Mutations in a minibinder against a PhoU domain-containing protein

The target is a PhoU domain-containing protein from Bacillaceae.

Target sequence: MQGEEKLIKALYLCGEDCSSTAIEAFAAANAGEIELAHKKLKEADDSYNCGRAIQLSIIKDTDGKGYREKVLAENYLLLAMNMNNMVREYVRSL

Starting binder sequence: RKYRKFMKKLRKIMKKLKKEGDITGELNKEIDKLEDDFVEFLLDKIERIDDDDDVDDYVKLFRKVRKFFKKLRGGDVDEEDVEELEEELEKVFD

Co-folded model of the target and the binder:
């Protein structure tokens, strides 16, 4: 059970990396650096996919104290990917 | 250490890829199995971390491993890439 908390922390870190990288892509696009923006968007996708792999490793433990924290971390990851998708759409419109 | 066994298996795959020139169905299965084993190994290590501050280092390594296998499937990996991956593993585990 304590190990699950470490995996949940790793999931949050993946989400944070995804969203922060997406913000960097947005900034790059606004600076006219479109190739860099696309590179950042791909890096953000990679961070999301790492989070998904961790999320799947936690699915077997559906009981106890960690369930709420797991759901919160999963929602955090999903919101980060939604942000990345929004930035991708913005960059494509340029 | 266990990561050295993974690197030994990886180098065997690199030899087969160089000899065959293509990623065959059987070789692709070997690559998938090795990546799954790497992922399982790293997630197990994350779960067993005593110090929460170390989780970020393992997450970064996890992303590098997944990025490496993506490049491998795209045919963009050479011996220098393998050495770099081994160095990154050494930084975390040695």
């Amino acid at each position: 059970m304590q190990g699950e908390e470490k995996l949940i922390k790793a999931l949050y870190l993946c989400g944070e990396d995804c969203s922060s990288t997406a913000i960097e892509a947005f900034a790059a696009a606004n600076a006219g650096e479109i190739e860099l923006a696309h590179k950042k968007l791909k890096e953000a996708d990679d961070s999301y996919n790492c989070g998904r792999a961790i999320q799947l490793s936690i699915i077997k433990d559906t009981d106890g104290k960690g369930y709420r924290e797991k759901v919160l971390a999963e929602n955090y990851l999903l919101l980060a990917m939604n942000m990345n998708n929004m930035v991708r759409e913005y960059v494509r419109s340029l | 250490r266990k990561y050295r066994k993974f690197m030994k298996k990886l180098r065997k795959i690199m030899k087969k890829l160089k000899k065959e020139g293509d990623i065959t169905g059987e070789l692709n299965k070997e690559i998938d199995k090795l990546e799954d084993d790497f992922v399982e190994f790293l997630l197990d290590k994350i779960e067993r971390i005593d110090d929460d501050d170390d989780v970020d280092d393992y997450v970064k390594l996890f992303r590098k491993v997944r990025k490496f296998f993506k490049k491998l499937r795209g045919g963009d990996v050479d011996e220098e890439d393998v050495e770099e991956l081994e160095e990154e593993l050494e930084k975390v585990f040695d």

All structures here are computed, and the changes in binding estimated from them have not been tested by experiment.

The first variant adds R48N/V55F to the starting design, the initial template, and is predicted to diminish binding. In the template, the binder's Arg48 has no steady contact with the target, while Val55, on helix 3, rests against the target's Lys9, Ala10 and Leu13. The variant cannot be placed reliably on the target, so its contacts are unknown. Phenylalanine may be too bulky for the valine's place, but the effects of the two mutations cannot be separated. Neither is kept.

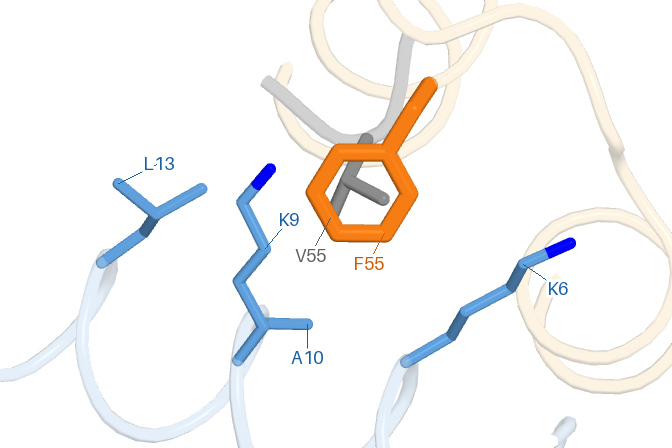
V55F beside the target's Lys6, Lys9, Ala10 and Leu13, with the old side chain in gray, the new one in orange and target residues in blue. Here and below, any dashes link polar atoms that lie close in one sampled model; some don't hold up in repeat predictions, and the text doesn't count them.

K67R leaves predicted binding about the same. Lys67, on binder helix 3, makes no lasting contact in this template, and arginine only grazes the target's Glu43 and Asp46. The charges are complementary, but the approach seems too glancing to matter. Lysine stays.

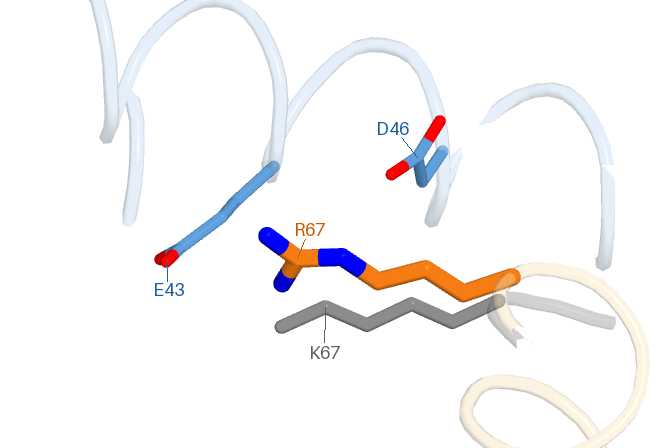
K67R with the target's Glu43 and Asp46.

R63K is predicted to boost binding. Arg63, on binder helix 3, forms a salt bridge with the target's Asp17 and a hydrogen bond to Ser47, and lies against both residues and Cys50. Lysine preserves these interactions except for the packing against Asp17. The contacts do not explain the gain, although a slimmer cation may fit more easily than the broad guanidinium group. This variant becomes the template.

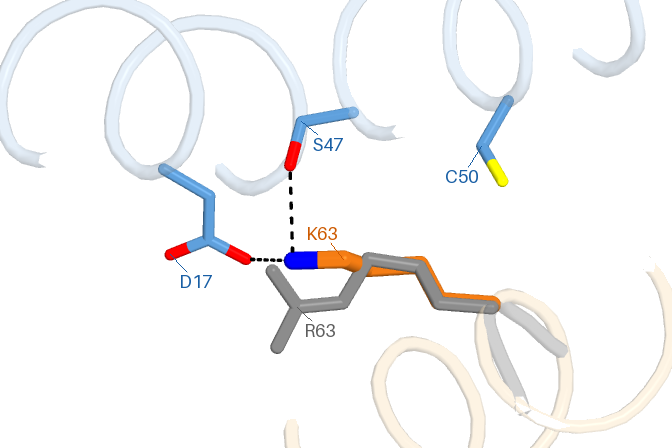
R63K with the target's Asp17, Ser47 and Cys50.

With K70R, the prediction is a large boost in binding. Lys70, farther along binder helix 3, pairs with the target's Asp46 but sits near the like charge of its Lys42. Arginine keeps the salt bridge and packs against both residues, plausibly because its flat, delocalized cation offers more surface and better tolerates a positive neighbor. Elsewhere, the binder's Ile46 gains contact with the target's Ala10, and its Lys63 leaves the target's Ser47 and Cys50 to settle against Asp17. K70R is carried forward.

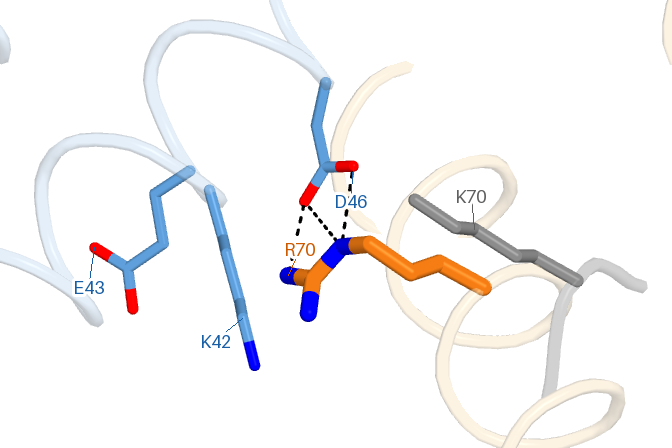
K70R with the target's Lys42, Glu43 and Asp46.

The pair L43I/I49A is predicted to boost binding further. On binder helix 2, Leu43 meets the target's Ala53 and Ile54, and isoleucine extends this contact to Ser57. In the following loop, shortening Ile49 to alanine gives up most of its contact with the target's Lys6. The binder's Asp52 and Phe62 also lose some contacts, and its Arg70 comes near the charge of the target's Lys42. A better fit at position 43 may outweigh these costs, but neither mutation is tested alone. Both enter the template.

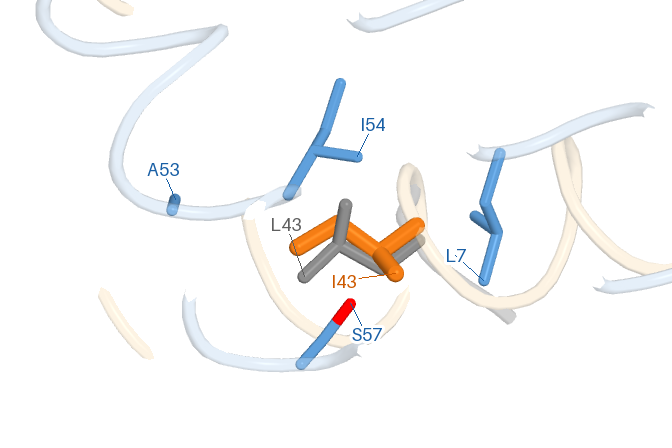
L43I with the target's Leu7, Ala53, Ile54 and Ser57.

E47Q makes little difference to predicted binding. Glu47, on binder helix 2, lies against the target's Gly3 and Leu7, and glutamine does the same. Neither partner is charged, which suggests that the carboxylate is dispensable here. The template is unchanged.

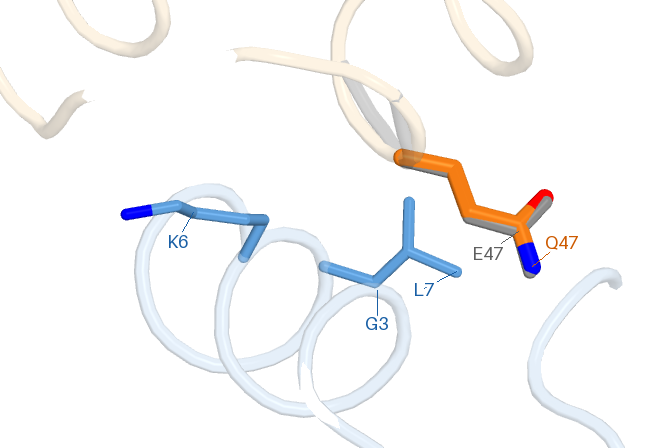
E47Q with the target's Gly3, Lys6 and Leu7.

V77S is predicted to have no appreciable effect on binding. Position 77 lies in a binder loop where neither valine nor serine steadily touches the target, so the change in polarity has no evident bearing on the interface. Valine is retained.

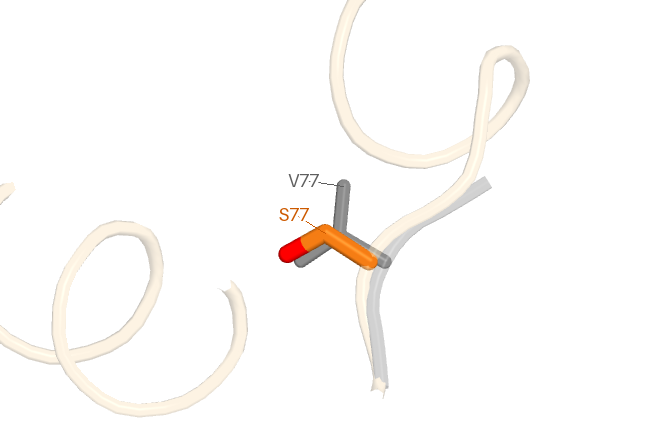
V77S, with no target residue near enough to be drawn.

Predicted binding also holds level with G74E/E90N. The binder's Gly74, on helix 3, has no steady partner, whereas glutamate forms a salt bridge with the target's Lys42. Position 90, on binder helix 4, stays out of the interface before and after. Surface ion pairs often barely repay the cost of shedding water and ordering their side chains, which may be the case here. The pair is not adopted.

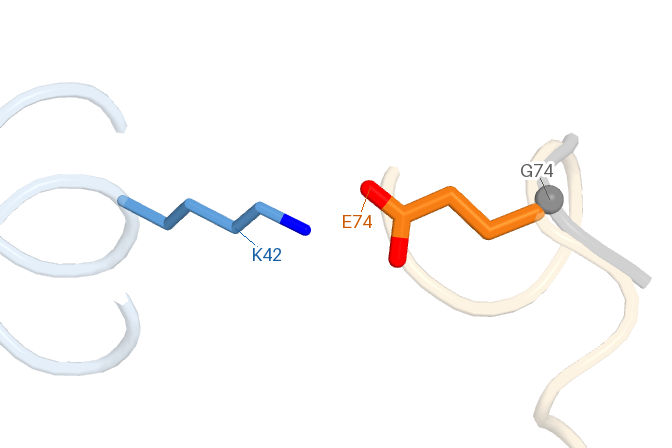
G74E with the target's Lys42.

D52E is predicted neither to boost nor to diminish binding. Asp52, early in binder helix 3, forms a salt bridge with the target's Lys6 and leans on Lys9. The longer glutamate moves the bridge to Lys9, while the target's Lys6 gains a backbone hydrogen bond with the binder's Ala49 and loses contact with its Ile46. The exchange appears to be an even one, and aspartate remains.

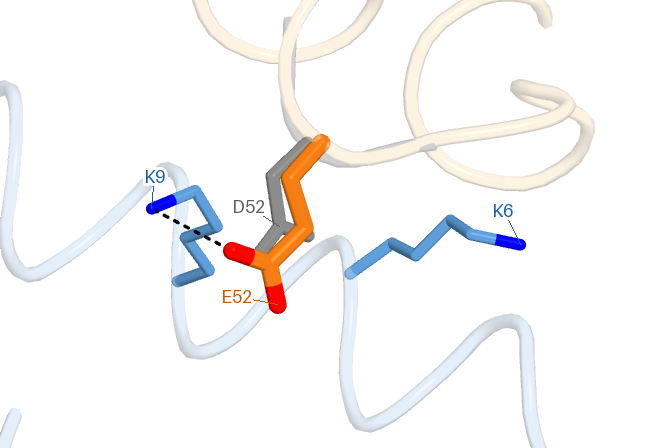
D52E with the target's Lys6 and Lys9.

V55W is predicted to diminish binding sharply. In the current template, the binder's Val55 fits against the target's Lys6 and Ala10. Tryptophan also reaches Lys9 and Leu13 and donates a hydrogen bond to the Lys6 backbone. Although further contacts appear elsewhere, the binder's Ile46 loses its packing with the target's Lys6 and Ala10, and its Asp52 loses the salt bridge to Lys6. The indole seems to win its contacts by displacing well-seated neighbors. Valine is kept.

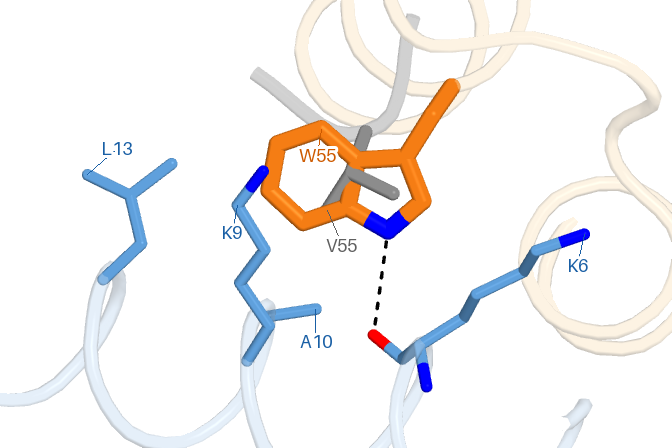
V55W with the target's Lys6, Lys9, Ala10 and Leu13.

With E47W, predicted binding is essentially unchanged. Tryptophan maintains the glutamate's contacts with the target's Gly3 and Leu7 and adds Glu4. Binder position 47 thus accepts an acid, an amide or a large aromatic ring, as might be expected at an open edge of the interface. The template keeps Glu47.

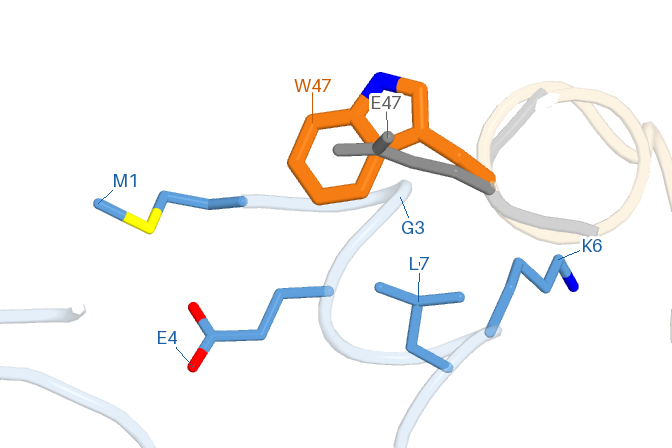
E47W with the target's Met1, Gly3, Glu4, Lys6 and Leu7.

The combination D52E/V55F is predicted to diminish binding. The binder's Phe55 spreads beyond the valine's partners to the target's Lys9 and Leu13, but position 52 loses its salt bridge and all steady contact. The binder's Ile46 and Val59 both come away from the target's Ala10, and Ile46 from Lys6 as well. Since D52E alone is neutral, phenylalanine is the likelier cause, probably through the same crowding inferred for tryptophan. The variant is set aside.

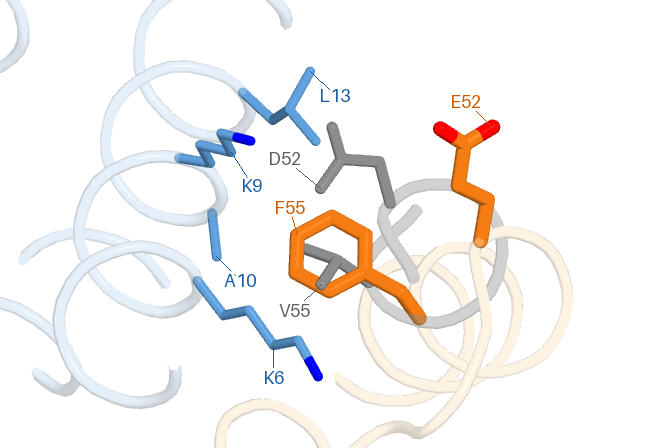
D52E/V55F with the target's Lys6, Lys9, Ala10 and Leu13.

D50E/R70E greatly diminishes predicted binding. At position 50, in a binder loop, either acid merely brushes the target's Lys6. At position 70, glutamate trades the arginine's salt bridge with the target's Asp46 for one with Lys42, and brings its negative charge close to Asp46. The binder's Lys63 also shifts its packing from the target's Asp17 and Glu43 to Cys50. The charge reversal is the probable cause, though it is not isolated: this largely acidic patch appears to prefer a cation. Neither mutation is retained.

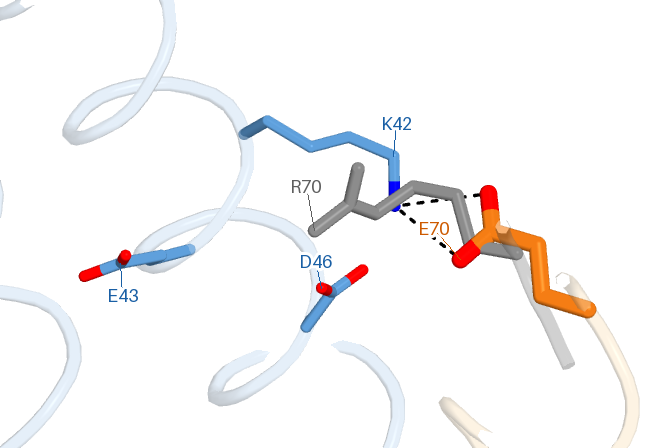
R70E with the target's Lys42, Glu43 and Asp46.

K63N is predicted to leave binding much as it is. The binder's Lys63 lies against the target's Asp17 and Glu43, forming a salt bridge with the former. Asparagine instead makes hydrogen bonds to Asp17 and Ser47. These apparently compensate for the lost ion pair, so a positive charge does not seem essential here. Lysine stays in the template.

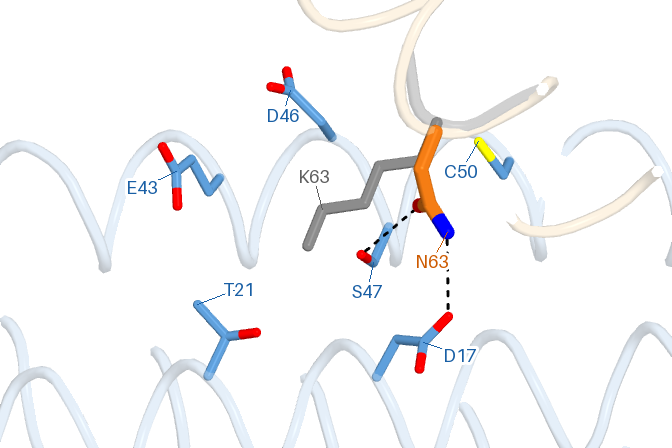
K63N with the target's Asp17, Thr21, Glu43, Asp46, Ser47 and Cys50.

F62I is predicted to diminish binding severely. Phe62, on binder helix 3, covers the target's Cys50 and Ile54, whereas isoleucine reaches only Cys50. The binder's Ile43 also loses the target's Ser57, and its Arg66 loses both its packing with the target's Asp46 and its hydrogen bond to the Asn49 backbone. Hydrophobicity alone seems insufficient, and the ring's reach and flat shape may help seat the neighboring side chains. Phenylalanine is kept.

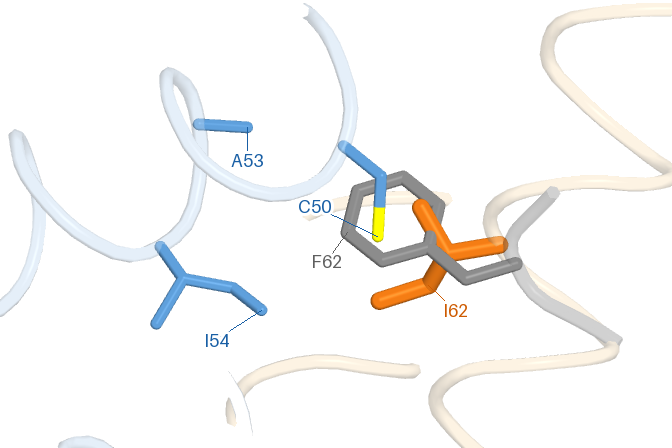
F62I with the target's Cys50, Ala53 and Ile54.

D50G/F62I likewise leaves predicted binding much diminished. Glycine at binder position 50, like aspartate, scarcely meets the target's Lys6. The binder's Ile62 again falls short of the target's Ile54, and its Arg66 loses packing with the target's Asn49 and Cys50. F62I alone is enough for a large loss, and the loop mutation does not rescue it. The template stands.

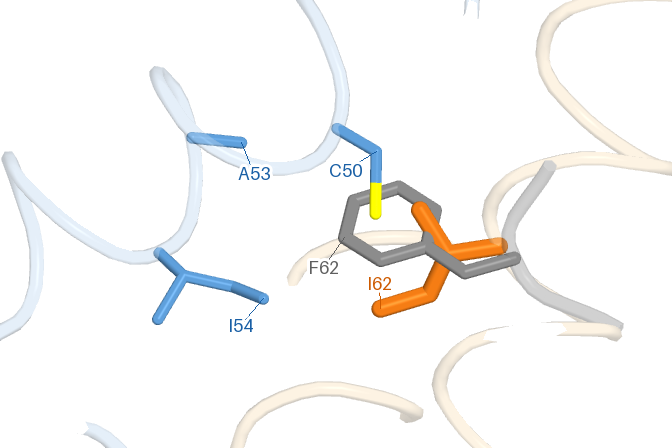
F62I in the D50G/F62I variant, with the target's Cys50, Ala53 and Ile54.

The best design overall carries L43I/I49A/R63K/K70R. It is predicted to bind far better than the starting design, and its interface is modeled with confidence.

Final binder sequence: RKYRKFMKKLRKIMKKLKKEGDITGELNKEIDKLEDDFVEFLIDKIERADDDDDVDDYVKLFKKVRKFFRKLRGGDVDEEDVEELEEELEKVFD

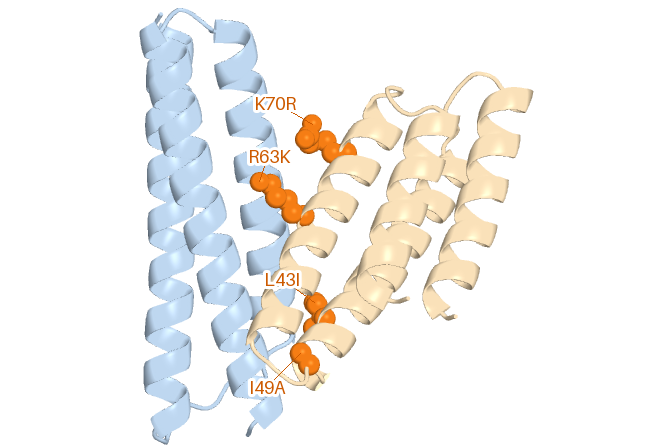
The final complex, with the target in pale blue, the binder in pale orange and the side chains that differ from the start as orange spheres.

Against this target, the predictions favor closely fitted nonpolar side chains on binder helices 2 and 3. Phe62 is preferred to isoleucine over the target's Cys50 and Ile54. Beside it, the binder's Ile43, favored together with Ala49, meets the target's Ala53, Ile54 and Ser57. The binder's Ile46, Val55 and Val59 gather around the target's Ala10, where position 55 is best kept compact and aromatic rings avoided, even though they touch more of the target.

Among the polar positions, the predictions favor arginine at binder position 70, opposite the target's Asp46, and argue against an acid there. Position 63 suits lysine better than arginine opposite the target's Asp17, with asparagine serving about as well as lysine. The binder's Asp52, Arg66 and Lys67 complete the modeled network with the target's Lys6, Asn49 and Glu43, respectively. The substitutions tried at binder positions 47, 74, 77 and 90 are tolerated but offer no predicted gain.